# Side-chain recognition between a minibinder and PksB

The target is the bacterial putative polyketide biosynthesis zinc-dependent hydrolase PksB.

Target sequence: MNSFQVYQLKLKSMFFKNYCYIIMDTATKQTAIVDPAWELDTIELLLNKINADLVMILLTHSHFDHVNLVNPLLKKYNPQVVMSAKEIDYYKFACNNLMPIAHDDLLTVGDTKIKCLLTPGHTAGSACFLLSDCLFTGDTIFIEGCGMCDANGGNPAEMYNSIQLIKNTVSPDVLIYPAHSYGKAPGYPLNYLLKENIYFQIDKREHFIAFRMRKNQNNLFTFY

Starting binder sequence: MSAEELTDESLELIKRRVSEYMGDSSEELLDIVARMFEKFVARHGAGKTLDEAIEDFQEYLDRI

Backbone model:
């Protein structure tokens, strides 16, 4: 019997497809939501169905498709909103109830602990959120691939460092829950990525940067 | 040639095609990508020619 429950929502708006995750502490019903976007009614319907007490929004980074329901959710539930201090400072992100976090900070939702990992590369202050058996990775890593690093605040050398950090500190049995898919659904263990995700197999920094920033990448936003 | 009949000669062709696609590539990186191609063909290459499998792989690389 799990001390927390994870609910996966695949949410859409026109060409955008995002995975949003709901993490409910089973003992207290206190609940966090990861990167809420697009479909407020779908999110509210699930929150009501499971009798969730929404107390926290976890933002992996500040891109529009991860944050566009923050204000509607603040108005209805008044949750605490979590984002890395580095992301906040670089992009000047602002909202009510904003709580900056740093690497290795520990958050509490009911009896559930959530560890913050600062994993820059896709953005200047991207973060992952680690529970006992799952990691919410936003756009840092996907089951297949990793986030683009060529937009403002992105850095492929930092992405390389962040992937090495994940390899060295996260258990291979931890399930990976990214915000997008290039084919494979979320929920594969890290051990699968170690064997099958090319960004986990490129050991030299310069090779990683060359591959991430390669020319002629035409289908960067074809999410499944 | 069938994608299922990979040889050292066909793998060298794949490395050349990947190098042209990616641009600046070391031999070590090309070896890694060639091994990824072998896995890709094993999963998706049944009934396809080598050229078809290479095109499918390039589309996959475009996404990731």
């Amino acid at each position: 019997m799990n001390s927390f429950q994870v609910y996966q929502l695949k949410l859409k708006s026109m060409f955008f497809k995002n995975y949003c995750y709901i993490i409910m502490d089973t003992a207290t019903k206190q609940t966090a939501i990861v990167d809420p976007a697009w479909e407020l009614d779908t999110i509210e319907l699930l929150l009501n169905k499971i009798n969730a007490d929404l107390v926290m929004i976890l933002l992996t980074h500040s891109h529009f498709d991860h944050v566009n329901l923050v204000n509607p959710l603040l108005k209805k539930y008044n949750p605490q909103v979590v984002m890395s201090a580095k992301e906040i400072d670089y992009y000047k992100f602002a909202c009510n109830n904003l709580m900056p976090i740093a690497h290795d900070d520990l958050l509490t939702v009911g009896d559930t602990k959530i560890k913050c990992l600062l994993t820059p590369g896709h953005t200047a202050g991207s973060a992952c959120f680690l529970l006992s058996d799952c990691l919410f990775t936003g756009d840092t890593i996907f089951i297949e691939g990793c986030g683009m690093c060529d937009a403002n605040g992105g850095n492929p050398a930092e992405m390389y460092n962040s992937i090495q950090l994940i390899k060295n500190t996260v258990s291979p049995d931890v399930l990976i829950y990214p915000a997008h898919s290039y084919g494979k659904a979320p929920g594969y263990p890290l051990n699968y990525l170690l064997k099958e995700n090319i960004y986990f197999q490129i050991d030299k920094r310069e090779h990683f940067i060359a591959f991430r920033m390669r020319k002629n990448q035409n289908n960067l936003f074809t999410f499944y | 040639m069938s994608a299922e009949e990979l040889t050292d000669e066909s793998l060298e062709l794949i490395k050349r095609r990947v190098s042209e696609y990616m641009g600046d590539s070391s031999e070590e990186l090309l070896d890694i990508v060639a091994r990824m191609f072998e896995k890709f063909v094993a999963r998706h290459g049944a009934g396809k020619t080598l050229d078809e499998a290479i095109e499918d792989f390039q589309e996959y690389l475009d996404r990731i």

All structures and effects on binding are a computational model's predictions, plausible but unmeasured.

## The binder's second helix and C-terminus

After E28Q/I32K/R43M/I64N, the binder is predicted to hold the target far more loosely than the starting design, which remains the running best. Originally, binder E28 and R43 form salt bridges with target K204 and E196, binder I32 lies against target I198 and I202, and binder I64 rests against target E144 and Y182. The variant cannot be placed reliably. Removing charge pairs while making hydrophobic positions polar is a likely cause, though no single substitution can be blamed.

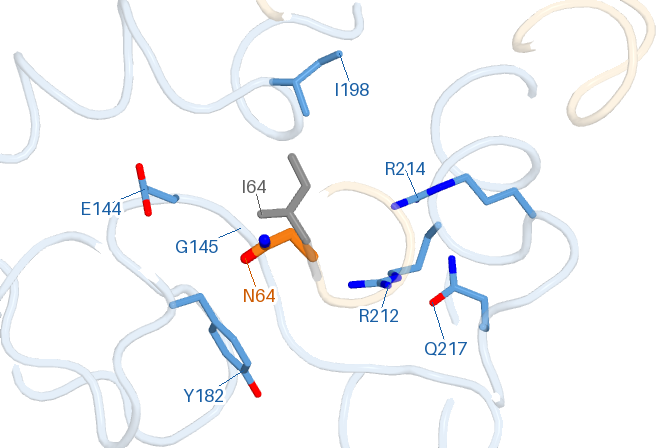
I64N near target E144, Y182 and R212, with the old side chain gray, the new one orange and target residues blue. Each close-up shows one of several predicted models, with close polar atoms joined by dashes; the discussion ignores those that don't recur across predictions.

R43K leaves predicted affinity about unchanged. Lysine on the binder's second helix forms the same salt bridge to target E196 as arginine does, so either cation appears to serve.

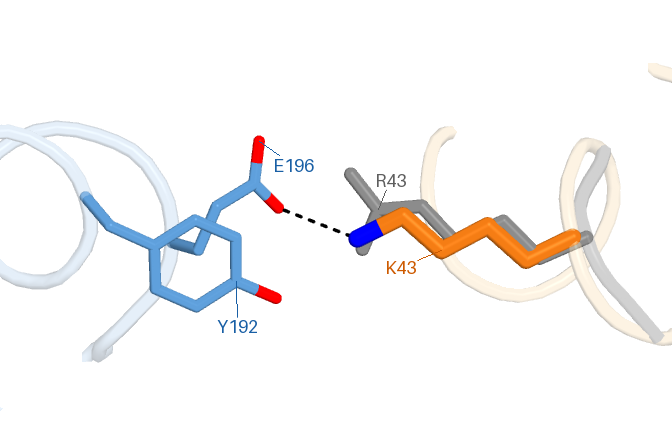
R43K beside target Y192 and E196.

R63V is expected to leave the complex about as stable as before. Binder R63 lies against target Y182 and hydrogen-bonds to its backbone. Valine still meets Y182, bonds to it through the binder's backbone and also reaches target N219 and T222, while binder I64 loses touch with Y182. The positive charge seems dispensable.

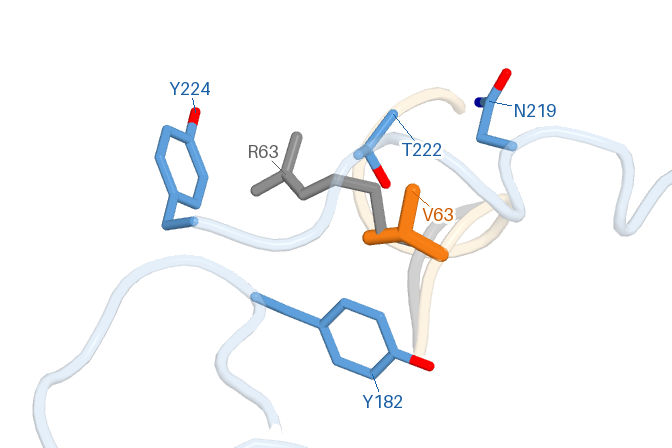
R63V with target Y182, N219 and T222.

Upon R43G/D62N, the modelled complex forms about as readily as that of the running best. Glycine gives up the salt bridge to target E196. Binder D62 has a backbone hydrogen bond to target Q217 and leans on N219, whereas asparagine only grazes that loop. Neither original interaction appears essential.

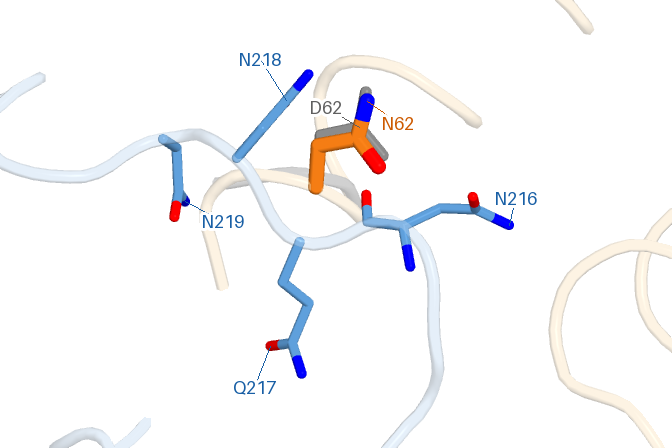
D62N alongside target N216, Q217, N218 and N219.

Predicted binding by the I64T variant trails that of the running best. The binder's terminal isoleucine fits against target E144 and Y182, with its backbone hydrogen-bonded to target Y199 and R212. With threonine, no dependable binding arrangement emerges. Both side chains are beta-branched, so the loss probably reflects threonine's smaller size or its hydroxyl group.

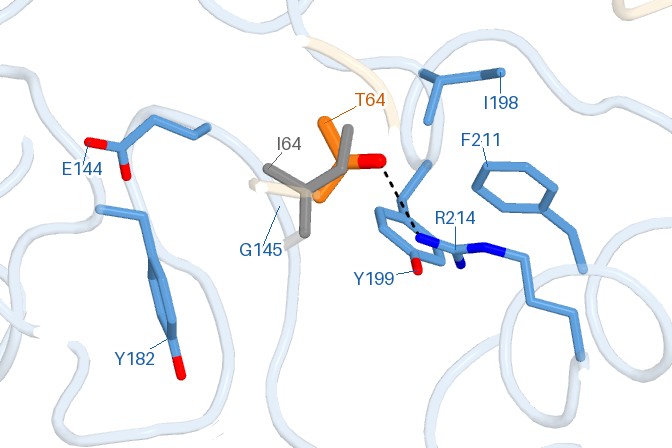
I64T among target E144, Y182, Y199 and F211.

## The surface around target F211

The predicted effect of M22Y/E28Y/L29Q/K39N is strongly unfavorable for binding. In the running best, binder M22 touches target F211 and R214, and binder L29 sits among target I202, H207 and F211. Binder E28 pairs with target K204, and binder K39 bonds to the backbone of target K195. The variant's position is uncertain. An amide may suit the largely nonpolar site of L29 poorly, but the other substitutions could contribute.

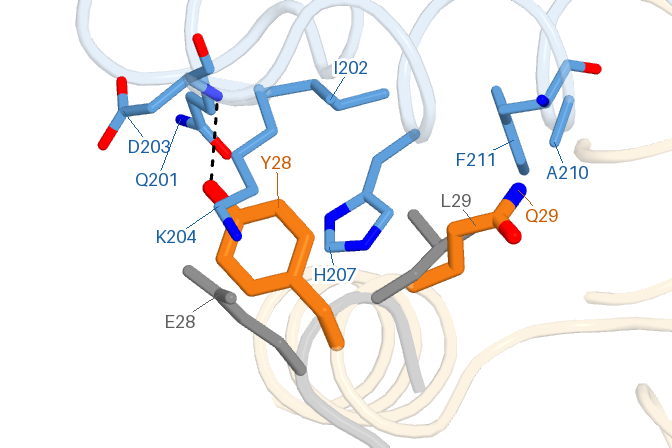
L29Q and E28Y with target I202, K204, H207 and F211.

After R63K, the binder is expected to hold on about as tightly as the running best. Lysine stays against target Y182 and, like valine, hydrogen-bonds to it through the binder's backbone. That bond needs no particular side chain, which may explain the position's tolerance.

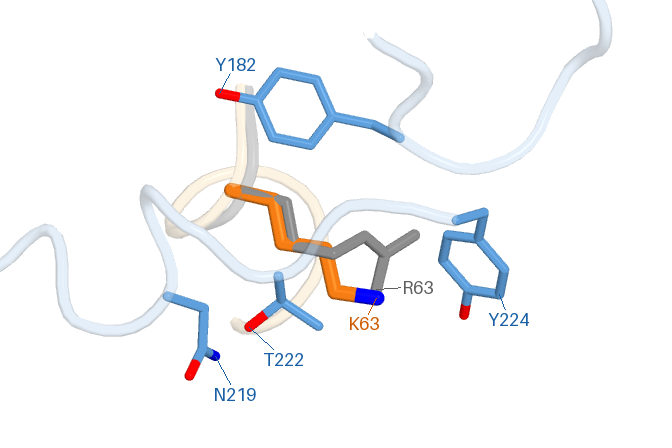
R63K near target Y182, N219 and T222.

K39N/Y60F/L61D/R63M sharply lowers predicted affinity, leaving no trustworthy model of the complex. Binder L61 normally meets the ring of target F211, an unpromising neighbor for aspartate. Phenylalanine lacks the hydroxyl with which binder Y60 bonds to target E144, and the binder's side-chain bonds to the backbones of target K195 and Y182 are also at risk. These costs cannot be separated.

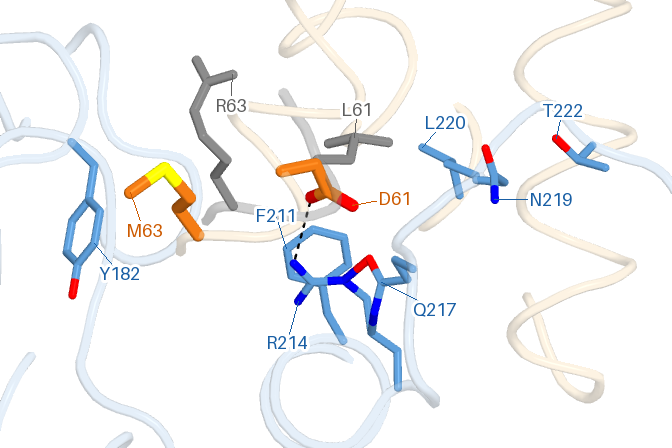
L61D and R63M with target Y182, F211 and R214.

E59I/L61A is expected to weaken the complex. Binder E59 only brushes target N219, while binder L61 contacts target F211 and makes a backbone hydrogen bond to R214. The new contacts cannot be assigned with confidence. Loss of leucine's bulk is a plausible cause, although E59I may share responsibility.

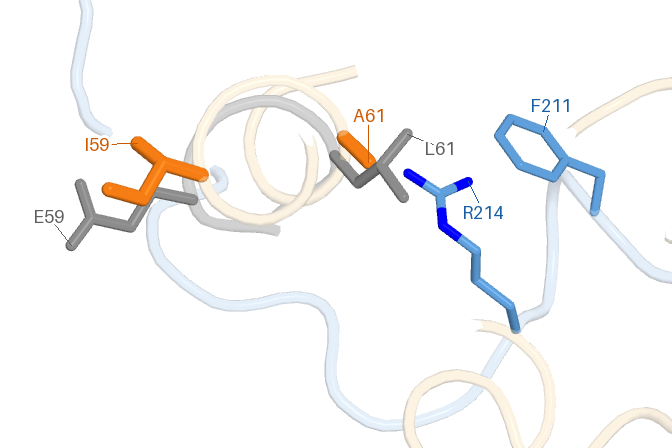
L61A and E59I with target F211 and R214.

Upon D24L, the modelled complex forms far more readily, and this design replaces the start as the running best. Aspartate, in the loop after the binder's first helix, has no stable contact with the target. Leucine settles against target A210 and F211, presumably burying nonpolar surface that a carboxylate covers poorly. Binder M22 and L61 lose their contacts with F211, and binder I64 its contact with target Y182, while M22 gains a backbone-to-backbone hydrogen bond with target K215.

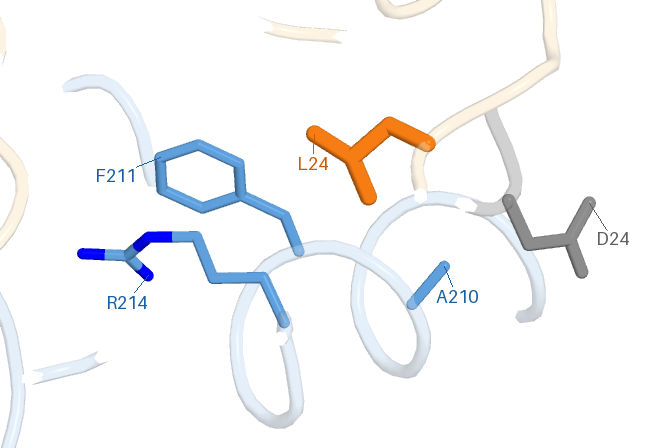
D24L beside target A210, F211 and R214.

Predicted binding by the S26Q/I64K variant falls behind that of the new running best. Glutamine stays against target H207 but loses the hydrogen bond made by binder S26. Lysine at binder position 64 keeps target E144 and Y199 as partners but loses G145 and the backbone bond to R212. Binder Y60 also parts from E144. A new hydrogen bond from binder R63 to target Y224 apparently does not compensate.

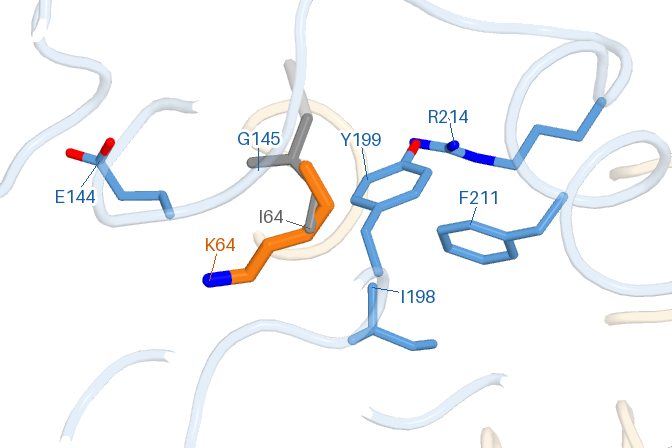
I64K among target E144, G145 and Y199.

## The target loop from R214 to N219

The computed effect of M22V/L24V/L61I/D62Y is unfavorable for binding. Binder V22 preserves methionine's contacts, I61 reaches target F211, and Y62 spreads over target N216, Q217 and N218, hydrogen-bonding to N218, which aspartate merely touched. However, binder V24 reaches target A210 without F211, and binder V33 also loses F211. Poorer coverage of that ring may outweigh the additions.

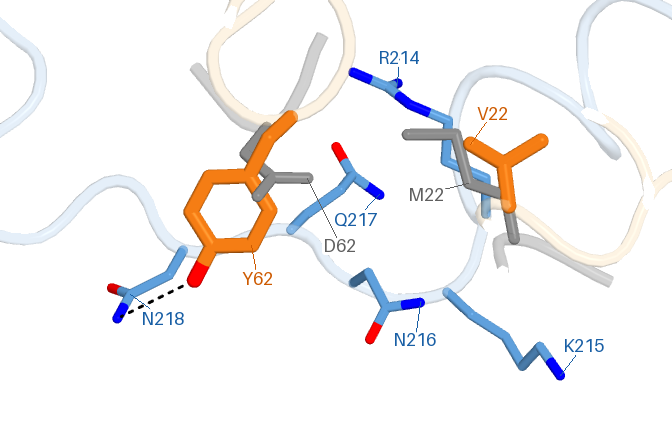
D62Y and M22V along the target segment from R214 to N218.

After Y21F/L24V, the binder is predicted to hold on more loosely than the running best. Binder F21 keeps tyrosine's contact and backbone hydrogen bond with target N216. Valine again falls short of target F211, although binder M22 and L61 return to that ring, and binder I64 loses target G145. The repeated pattern suggests that position 24 needs leucine's reach, though L24V is not tested alone.

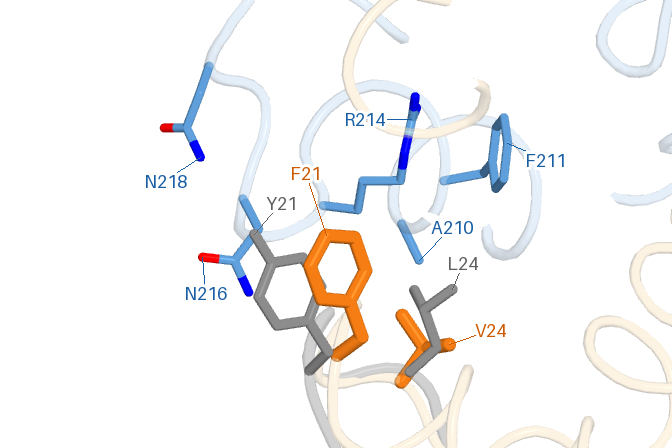
Y21F and L24V with target A210, F211 and N216.

M22Y/R43K raises predicted affinity, and both substitutions join D24L in the running best. Like methionine, binder Y22 lies against target R214 and shares a backbone bond with K215, while binder K43 keeps the salt bridge to target E196. Binder D62 gains backbone bonds to target Q217 and N219. Since R43K alone was neutral in the starting design, the tyrosine is the likelier contributor, perhaps by offering R214 a flat aromatic face. Its earlier poor showing may therefore reflect the substitutions that accompanied it.

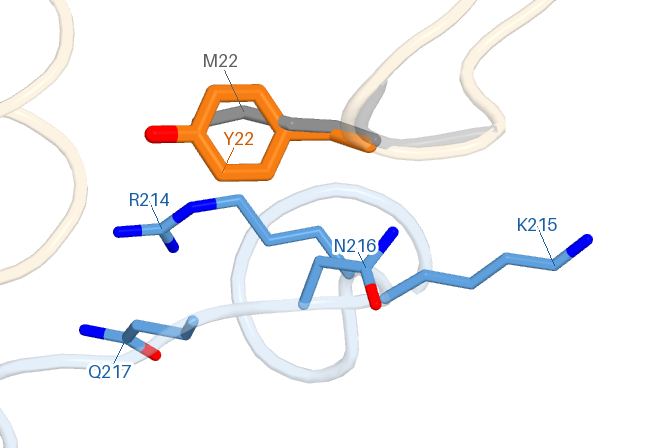
M22Y beside target R214, K215 and N216.

Y22F/K43R/F57Y/D62A is expected to strengthen the complex further, and the whole set is carried forward. Binder F22 keeps tyrosine's contacts, suggesting that the hydroxyl is unnecessary. Binder A62 exchanges aspartate's links to target Q217 and N219 for a backbone bond with N218. The restored binder R43 pairs with target E196 but approaches the like charge of K184, and neither residue at binder position 57 steadily touches the target. Elsewhere, binder M36 gains target E196 and Q201, binder K39 shifts from target K195 to E196, and binder I32 loses target I198. These contacts single out no cause for the gain.

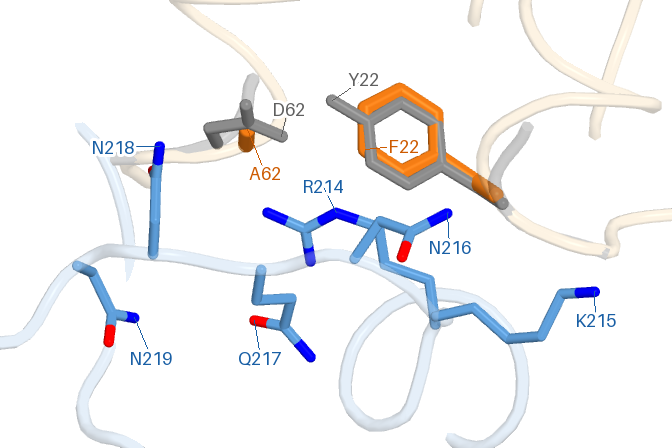
D62A and Y22F along the target segment from R214 to N219.

## The interface's rim and center

Upon Y21H/Y60L, the modelled complex forms about as readily, and the running best stands. Histidine reproduces the contact and backbone bond of binder Y21 with target N216. Leucine abandons the interactions of binder Y60 with target E144. Either these matter little, or renewed contacts, such as binder L61 with target F211 and binder K39 with target K195, offset their loss.

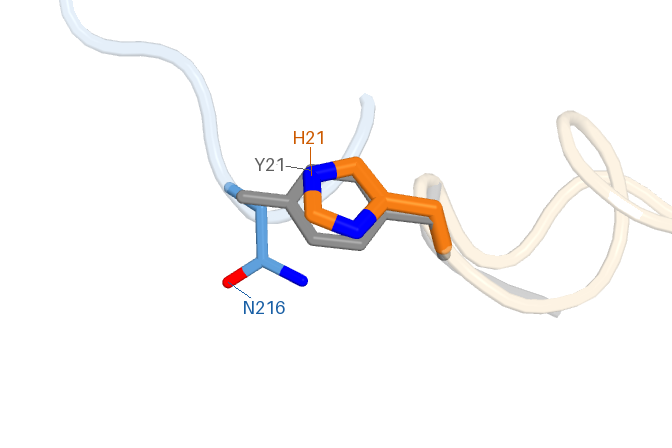
Y21H next to target N216.

Predicted binding by the L29E variant is weaker than that of the running best. Leucine on the binder's second helix spans target I202, H207 and F211, whereas glutamate retains only H207. The carboxylate probably avoids the nonpolar side chains, where shedding its water would be costly.

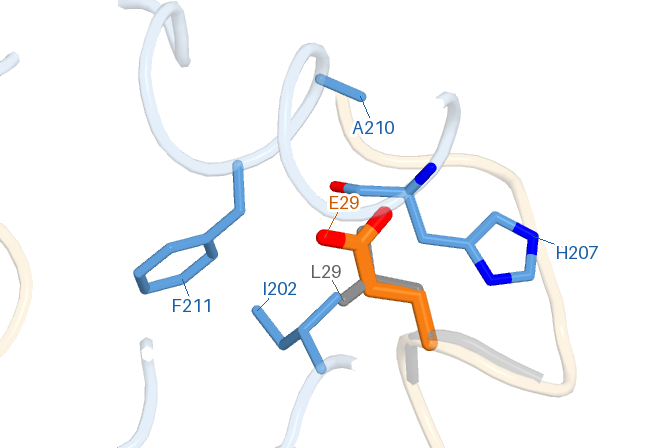
L29E with target I202, H207 and F211.

For F22W/L61I, the predicted effect on binding is strongly unfavorable. Binder W22 keeps phenylalanine's contacts with target R214 and K215. Binder I61 retains the backbone bond to R214 and adds contact with target F211 and R214, while binder R63 loses its backbone bond to target Y182. The contacts do not explain so large a drop. The bulky indole, or a beta-branched residue in the third helix, may strain the fit.

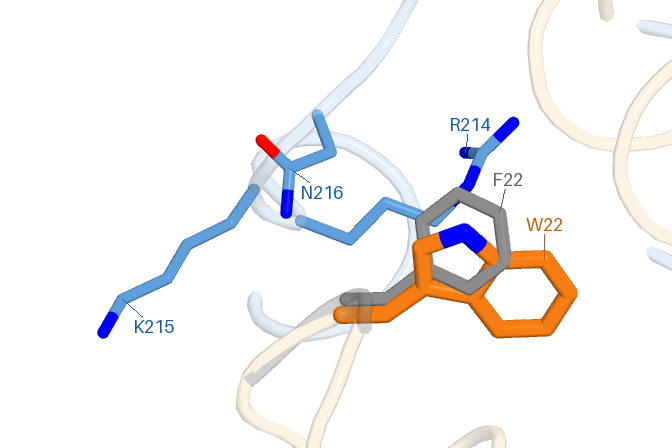
F22W beside target R214, K215 and N216.

## The interface as a whole

The best design in the series carries M22F/D24L/F57Y/D62A relative to the start. It is predicted to bind far better than the starting design, and its interface is modelled with confidence.

Final binder sequence: MSAEELTDESLELIKRRVSEYFGLSSEELLDIVARMFEKFVARHGAGKTLDEAIEDYQEYLARI

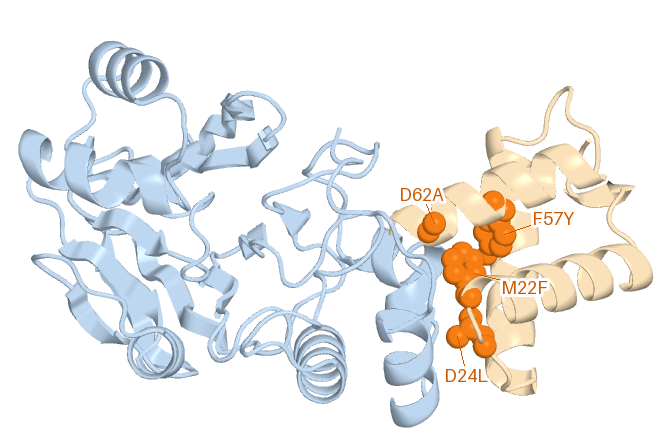
The final complex, with the target pale blue, the binder pale orange and side chains that differ from the start as orange spheres.

The predictions chiefly favor hydrophobic coverage of target I202, A210 and F211. Leucine at binder position 24 gives the clearest gain, and leucine at 29 covers the adjoining surface. Acidic residues do worse at both positions, as do the designs with valine at 24. At binder position 22, phenylalanine or tyrosine appears to suit target R214, although that evidence comes from combined substitutions.

Near the binder's C-terminus, the predictions favor I64 against target E144 and Y182, with its backbone bonded to Y199 and R212. Every design with a polar or charged replacement there fares worse. Binder L61 is also safest kept, and tryptophan at 22 avoided, though neither is tested in isolation.

The polar rim allows more freedom: binder positions 21, 43, 60, 62 and 63 each accept a different side chain in at least one design without predicted loss. At 21, 62 and 63, the hydrogen bonds can come from the backbone. What this target appears to want most is nonpolar side chains of suitable length and shape at binder positions 24, 29 and 64, with charge kept away from those sites.